The target was a diguanylate cyclase from an unclassified Pseudoalteromonas.

Target sequence, possibly a single domain: MLMLDVDHFKSVNDRAGHAIGDKVLIAIASTLNNCVRETDSVCRLGGEEFAVILPNIDKDGAEVTAEKIRTAIERTDIPEYTDIYGQVTTSIGIAKAEENETIDTVLTNADKALYLAKESGRNKSVLFIPQDS

Starting nanobody, numbered sequentially along the chain: QVQLVESGGGLVQAGGSLRLSCAASGSTSSIRGVGWYRQAPGKQRDFLAVIFSDGYTGYADSVKGRFTISRDNAKNTAYLQMNSLKVEDTAVYYCAARDYSRRNYKYWGQGTQVTVSS

In silico complex, binder last:
Amino acid sequence: MLMLDVDHFKSVNDRAGHAIGDKVLIAIASTLNNCVRETDSVCRLGGEEFAVILPNIDKDGAEVTAEKIRTAIERTDIPEYTDIYGQVTTSIGIAKAEENETIDTVLTNADKALYLAKESGRNKSVLFIPQDS
Amino acid sequence: QVQLVESGGGLVQAGGSLRLSCAASGSTSSIRGVGWYRQAPGKQRDFLAVIFSDGYTGYADSVKGRFTISRDNAKNTAYLQMNSLKVEDTAVYYCAARDYSRRNYKYWGQGTQVTVSS
Repeated sequence: MLMLDVDHFKSVNDRAGHAIGDKVLIAIASTLNNCVRETDSVCRLGGEEFAVILPNIDKDGAEVTAEKIRTAIERTDIPEYTDIYGQVTTSIGIAKAEENETIDTVLTNADKALYLAKESGRNKSVLFIPQDS
Repeated sequence: QVQLVESGGGLVQAGGSLRLSCAASGSTSSIRGVGWYRQAPGKQRDFLAVIFSDGYTGYADSVKGRFTISRDNAKNTAYLQMNSLKVEDTAVYYCAARDYSRRNYKYWGQGTQVTVSS
């Protein structure tokens, strides 16, 4: 599972207004859908947050897909925005479902990895690494 | 409303250890995580470590193996144990808490000075 947040999206709305901010989100959703396979699922969780479900993938494949998505979003030209204000970037948290883990546990793990991606400088992906109690 | 108070800073010789405390008060039940940051003169504020409400921890690469974050839920206090201190660790150290109920809102402490002498 990948959990994505648009970097500095409040600044996007503050600079360009909500109408252009909505266009930014539409362009990001389109880019996400173009980066994934038919068997993958792209979900908008709300505001500037997205999730991508990658069935039957190992951690290496998930990291490759996350970097493909991050790079594709950074390269996306967004009308009325990118020529004026620069490129939009995302931060990505990656979690692989372990044996018998619930979807809620996987989401929580991806959210922790996303938090670390944002705190470590944004515009990056971070893999959740389980810890012993 | 959450208030954070750092303590435990001071002067320490290189190679020494220091333990910082971050005491939280107020509406602390909504805190998702507590993090430690530092800012050296003329530099940007750097992330060091975070501990989440379920005990999961994360570290910046620059401090892995030397610094340990922990917490005492009964005291609403997070700790940063700093070992093998270097002159480059000299900075003002801040704790910050994220308020889960206020989406991405951060509370900051006032900071505590750590000075590492050679």

All structures and binding changes described here were computed, not measured in the lab.

The first variant changed the binder's arginine 32 to tyrosine, glycine 33 to leucine, asparagine 104 to histidine and lysine 106 to asparagine. Arg32 in CDR1 and Lys106 in CDR3 had formed salt bridges with target Asp111 and Glu119, respectively. Asn104 had grazed target Lys118, and Gly33 had no steady partner. The modelled interface improved, and this became the baseline. Tyr32 hydrogen-bonded to target Asp111 and Leu33 packed against target Tyr115, while positions 104 and 106 held no lasting contact. Covering the Tyr115 ring may have outweighed the lost salt bridges.

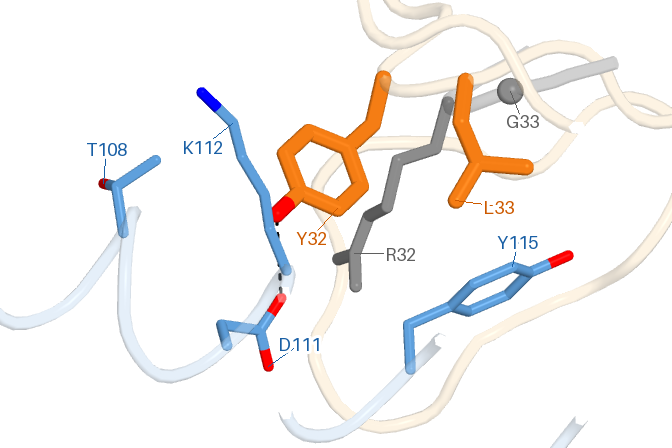
Arginine 32 to tyrosine and glycine 33 to leucine (old side chains gray, new orange), with target Asp111 and Tyr115 in blue. Only one of the repeated predictions is pictured each time, with dashes for its possible hydrogen bonds; the text counts only contacts that most of the models share.

The next variant combined tyrosine 32 to histidine, phenylalanine 52 to leucine, aspartate 54 to tyrosine and arginine 98 to leucine. On the target, Tyr32 had bonded to Asp111, Phe52 and Asp54 had met Lys112, and Phe52 and Arg98 had rested against Tyr115. Computed binding went down sharply. No reliable pose emerged, so the loss of aromatic packing and the Asp54 salt bridge was only a plausible cause.

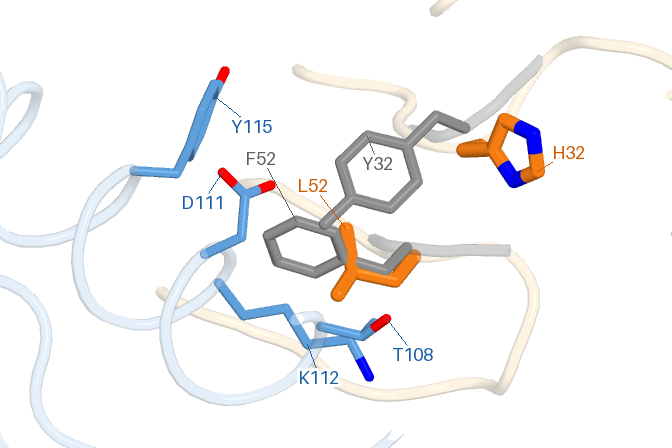
Phenylalanine 52 to leucine and tyrosine 32 to histidine, laid onto the earlier pose beside target Asp111, Lys112 and Tyr115.

In CDR2, tyrosine 56 to leucine was paired with threonine 57 to glutamine. Tyr56 had lain against target Lys112, Phe128, Ile129 and Gln131 and hydrogen-bonded to the Ile129 backbone. Thr57 had made a backbone hydrogen bond to target Gln131. Predicted binding was much weaker than the baseline's, and the binder's placement was uncertain. Leucine lacks both the ring and the hydroxyl that probably anchored this loop.

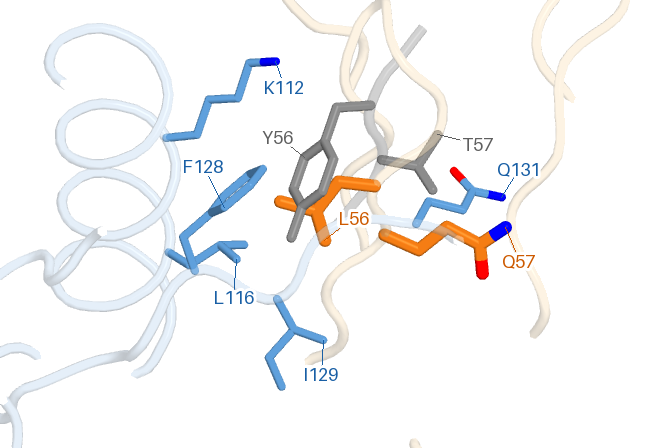
Tyrosine 56 to leucine and threonine 57 to glutamine, near target Phe128, Ile129 and Gln131.

Leucine 33 to histidine, phenylalanine 52 to tyrosine, aspartate 54 to histidine and threonine 57 to phenylalanine came next. Leu33 and Phe52 had covered target Tyr115, Phe52 and Asp54 had engaged target Lys112, and Thr57 had bonded to target Gln131. The modelled interface deteriorated badly, leaving no trustworthy arrangement. Extra polarity around Tyr115 and removal of the acid facing Lys112 could both have contributed.

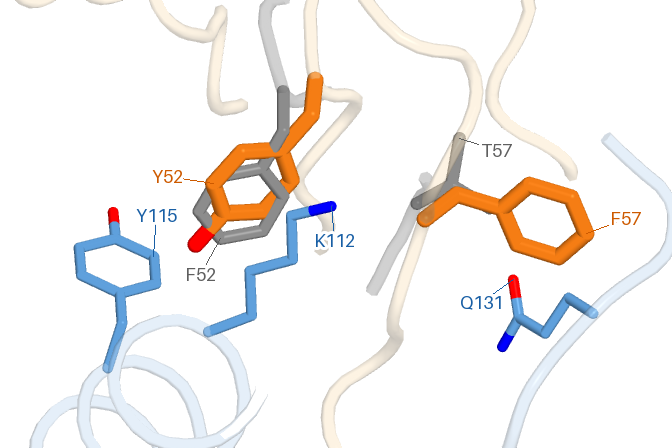
Phenylalanine 52 to tyrosine and threonine 57 to phenylalanine, with target Lys112, Tyr115 and Gln131.

The mutations serine 30 to glycine and aspartate 99 to tyrosine replaced binder residues that had no steady contact with the target. Computed binding went up, and both were carried into the baseline. Neither new residue gained a partner. Elsewhere, binder Phe47 now reached target Tyr115, and binder Arg103 formed a salt bridge with target Glu49 and leaned on target Asp111. The effect was presumably indirect, perhaps through loop shape.

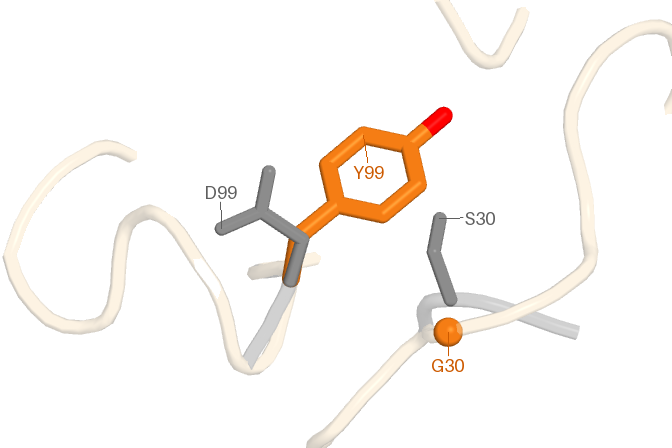
Serine 30 to glycine and aspartate 99 to tyrosine, with no target residue close enough to draw.

From this baseline came valine 50 to threonine, phenylalanine 52 to tyrosine, aspartate 54 to glutamate and arginine 98 to tryptophan. Val50, Phe52 and Arg98 had surrounded target Tyr115, while Asp54 and Arg98 had paired with target Lys112 and Glu119, respectively. The modelled interaction got far weaker. Thr50 and Glu54 kept their contacts, but Tyr52 touched only Lys112, and Trp98 merely brushed Tyr115. Binder Tyr32 also let go of target Asp111. Uncovering Tyr115 and losing the Glu119 salt bridge were the likely costs.

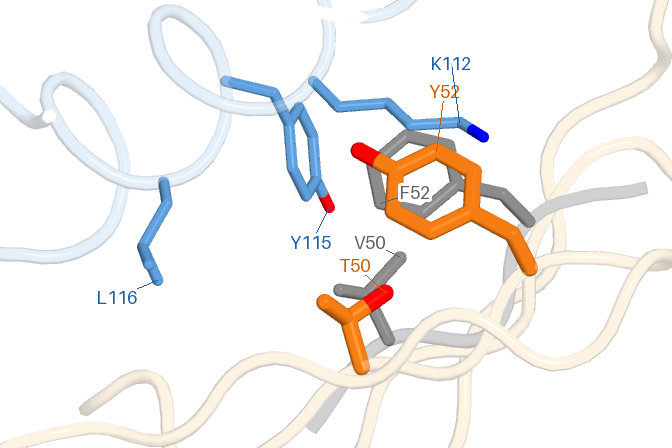
Phenylalanine 52 to tyrosine and valine 50 to threonine, beside target Lys112, Tyr115 and Leu116.

Another variant carried tyrosine 32 to glycine, leucine 33 to tyrosine, glycine 55 to threonine and tyrosine 56 to histidine. On the target, Tyr32 had held Asp111, Leu33 had touched Tyr115, Gly55 had skimmed Gln131, and Tyr56 had spanned Lys112 and the Phe128 to Gln131 loop. It was expected to be a much weaker binder. Tyr33 took over the Asp111 hydrogen bond and stayed on Tyr115. His56 lost Lys112 and bonded to the backbone of Gln131 instead of Ile129, suggesting that its smaller ring could not fill the site.

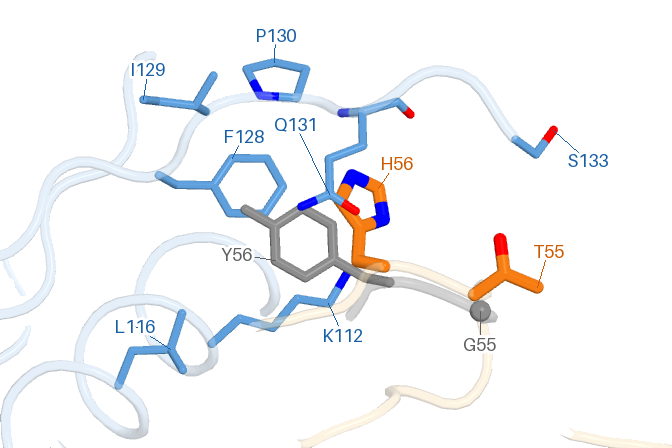
Tyrosine 56 to histidine and glycine 55 to threonine, with target Lys112, Phe128, Ile129 and Gln131.

Leucine 33 to lysine, threonine 57 to isoleucine, arginine 98 to serine and arginine 103 to asparagine were tried together. Their target partners had been Tyr115 for Leu33, Gln131 for Thr57, Tyr115 and Glu119 for Arg98, and Glu49 and Asp111 for Arg103. Computed binding fell steeply. Lys33 and Ile57 preserved the old contacts, but Ser98 and Asn103 kept none, and binder Tyr32 and His104 lost their hydrogen bonds. Binder Arg102 picked up Glu49, which apparently could not replace two arginines facing the target's acids.

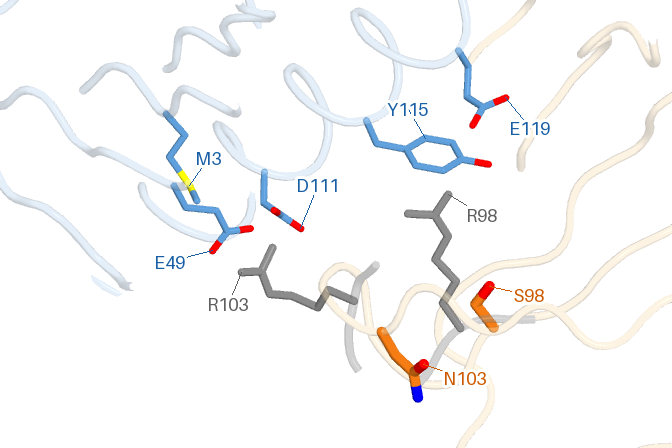
Arginine 103 to asparagine and arginine 98 to serine, near target Glu49, Asp111, Tyr115 and Glu119.

Leucine 33 to glutamine and phenylalanine 52 to leucine altered two residues that had flanked target Tyr115, with Phe52 also meeting target Lys112. The modelled interface deteriorated greatly. The binder could not be placed with confidence, possibly because a polar amide and a smaller aliphatic group gave Tyr115 too little hydrophobic cover.

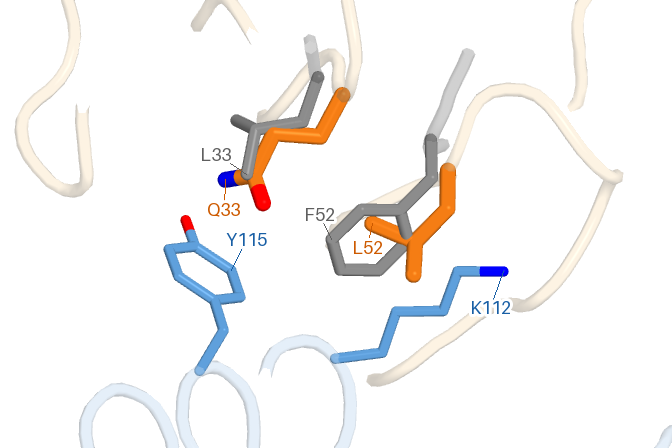
Phenylalanine 52 to leucine and leucine 33 to glutamine, beside target Lys112 and Tyr115.

The following variant had tyrosine 32 to arginine, threonine 57 to isoleucine, tyrosine 99 to aspartate and histidine 104 to tyrosine. In the baseline, Tyr32, Thr57 and His104 had hydrogen-bonded to target Asp111, Gln131 and Glu49, respectively, while Tyr99 had no steady partner. Predicted binding was far weaker. Arg32 paired with Asp111 and Ile57 kept the backbone bond, but Tyr104 left Glu49. Binder Phe47 came off target Tyr115, and binder Arg98 lost its salt bridge. Phe47 had gained that contact when Tyr99 arrived, hinting at an indirect role for position 99, though no variant isolated it.

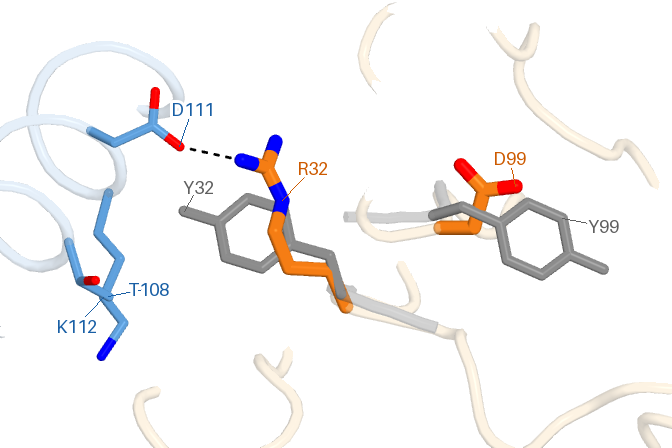
Tyrosine 32 to arginine and tyrosine 99 to aspartate, with target Thr108, Asp111 and Lys112.

Tyrosine 56 to arginine was combined with histidine 104 to asparagine. Tyr56 had linked target Lys112 with the loop around Ile129, and His104 had bonded to target Glu49. The modelled interaction weakened markedly. Arg56 still touched target Phe128 and Gln131, but the hydrogen bonds at binder positions 56 and 57 vanished, and Asn104 made only glancing contacts. Placing a positive charge beside Lys112 probably added repulsion.

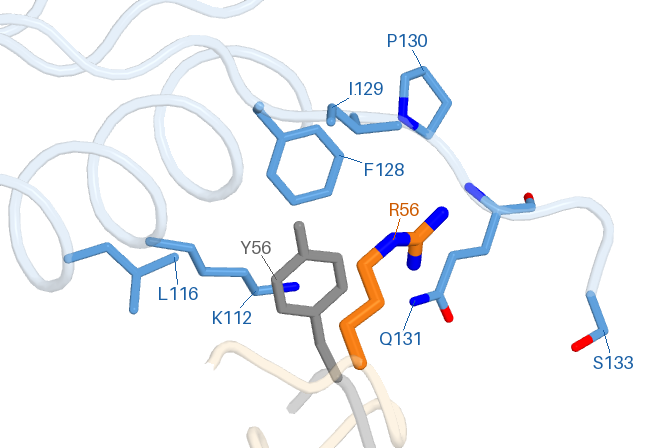
Tyrosine 56 to arginine, among target Lys112, Phe128, Ile129 and Gln131.

Leucine 33 to asparagine and phenylalanine 52 to methionine again changed the pair packed around target Tyr115. Computed binding went down by a wide margin. Asn33 hydrogen-bonded to Tyr115, and Met52 kept that ring but lost target Lys112. Binder Phe47 also left Tyr115, and binder Arg103 parted from target Glu49. A hydrogen bond and a flexible chain seemed poor substitutes for leucine and a flat ring.

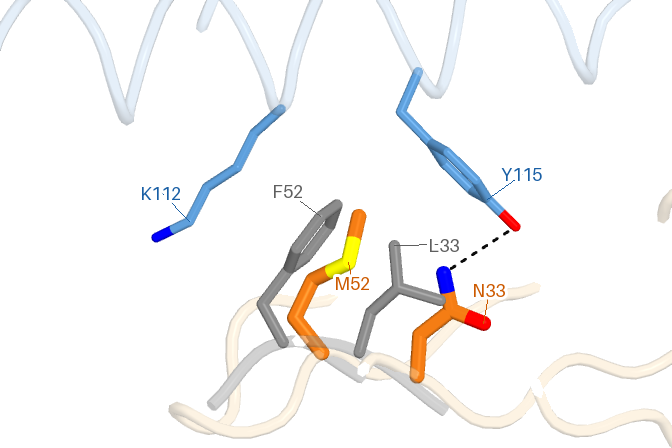
Phenylalanine 52 to methionine and leucine 33 to asparagine, with target Lys112 and Tyr115.

Next were tyrosine 32 to threonine, aspartate 54 to asparagine, tyrosine 56 to tryptophan and arginine 103 to leucine. On the target, Tyr32 had contacted Asp111, Asp54 had paired with Lys112, Tyr56 had bonded to Ile129, and Arg103 had bridged Glu49 and Asp111. This variant was expected to be a far weaker binder. With no dependable pose, the cause stayed unclear, although neutralizing two salt-bridging residues was a reasonable suspect.

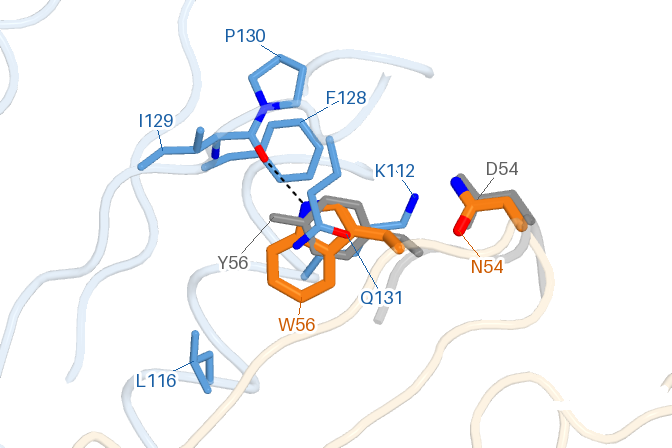
Tyrosine 56 to tryptophan and aspartate 54 to asparagine, near target Lys112, Phe128 and Gln131.

Tyrosine 32 to glycine, threonine 57 to leucine, histidine 104 to serine and asparagine 106 to aspartate formed another variant. The first three had bonded to target Asp111, Gln131 and Glu49, respectively, and Asn106 had no stable contact. Predicted binding was weaker. Leu57 retained the backbone bond, but the other new residues held nothing, and binder Arg98 lost target Glu119. The small side chains at 32 and 104 probably could not reach their acidic partners.

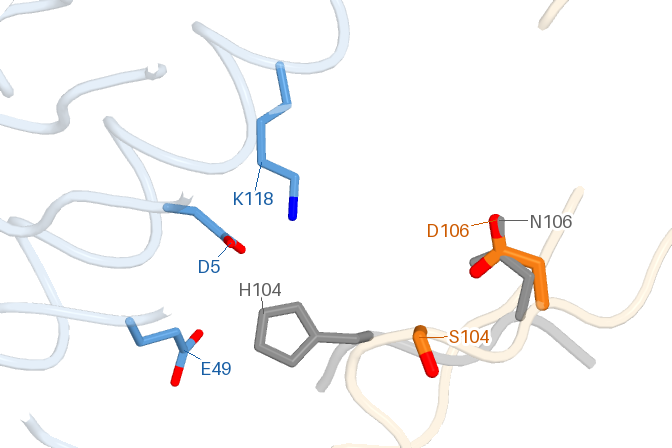
Histidine 104 to serine and asparagine 106 to aspartate, with target Asp5, Glu49 and Lys118.

A further variant brought tyrosine 32 to aspartate, leucine 33 to tyrosine, tyrosine 56 to valine and histidine 104 to phenylalanine. In that order, the old residues had engaged target Asp111, Tyr115, the Ile129 loop and Glu49. The modelled interface deteriorated severely, and no convincing pose remained. An acid facing Asp111 and the loss of hydrogen-bonding groups at 56 and 104 may all have hurt.

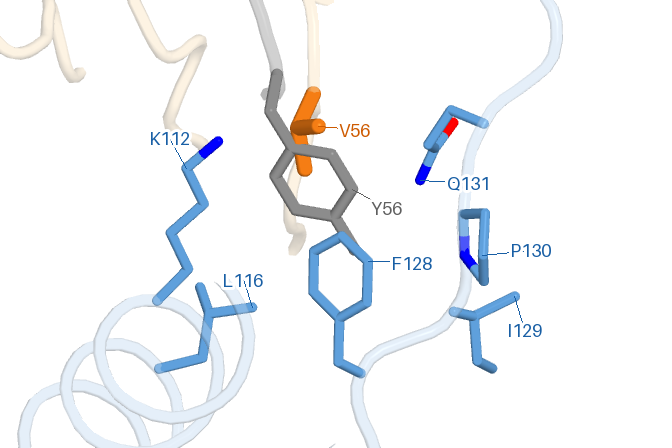
Tyrosine 56 to valine, beside target Lys112, Phe128, Ile129 and Gln131.

The best design was the fifth variant, whose predicted binding was far stronger than the start's, with a confidently modelled interface. It carried Gly30, Tyr32, Leu33, Tyr99, His104 and Asn106.

Final nanobody: QVQLVESGGGLVQAGGSLRLSCAASGSTSGIYLVGWYRQAPGKQRDFLAVIFSDGYTGYADSVKGRFTISRDNAKNTAYLQMNSLKVEDTAVYYCAARYYSRRHYNYWGQGTQVTVSS

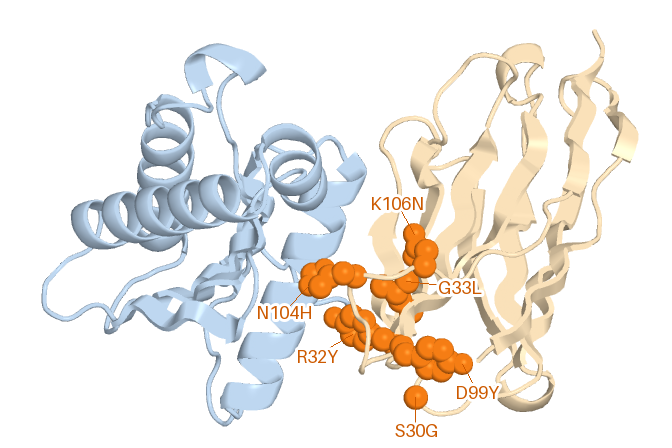
The final complex, with the target pale blue, the binder pale orange and side chains that differ from the start as orange spheres.

Overall, the predictions favored enclosing target Tyr115 with hydrophobic binder residues: Leu33, Phe47, Val50 and an aromatic Phe52. Around that core they favored complementary charges, with binder Asp54 facing target Lys112, Arg98 facing target Glu119, and Arg103 facing target Glu49 and Asp111. Hydrogen-bonding rings completed the site, as binder Tyr32 met target Asp111, Tyr37 met target Tyr115 and Glu119, His104 met target Glu49, and Tyr56 met the target's Ile129 backbone. Binder position 57 bonded through its backbone, a contact that several side chains preserved.

Because mutations always came in groups, these preferences remained inferences. The predictions disfavored variants that put polar residues at binder position 33, replaced Phe52 or Tyr56, removed the interface arginines, shortened residue 32 or 104, or set a like charge beside target Lys112 or Asp111.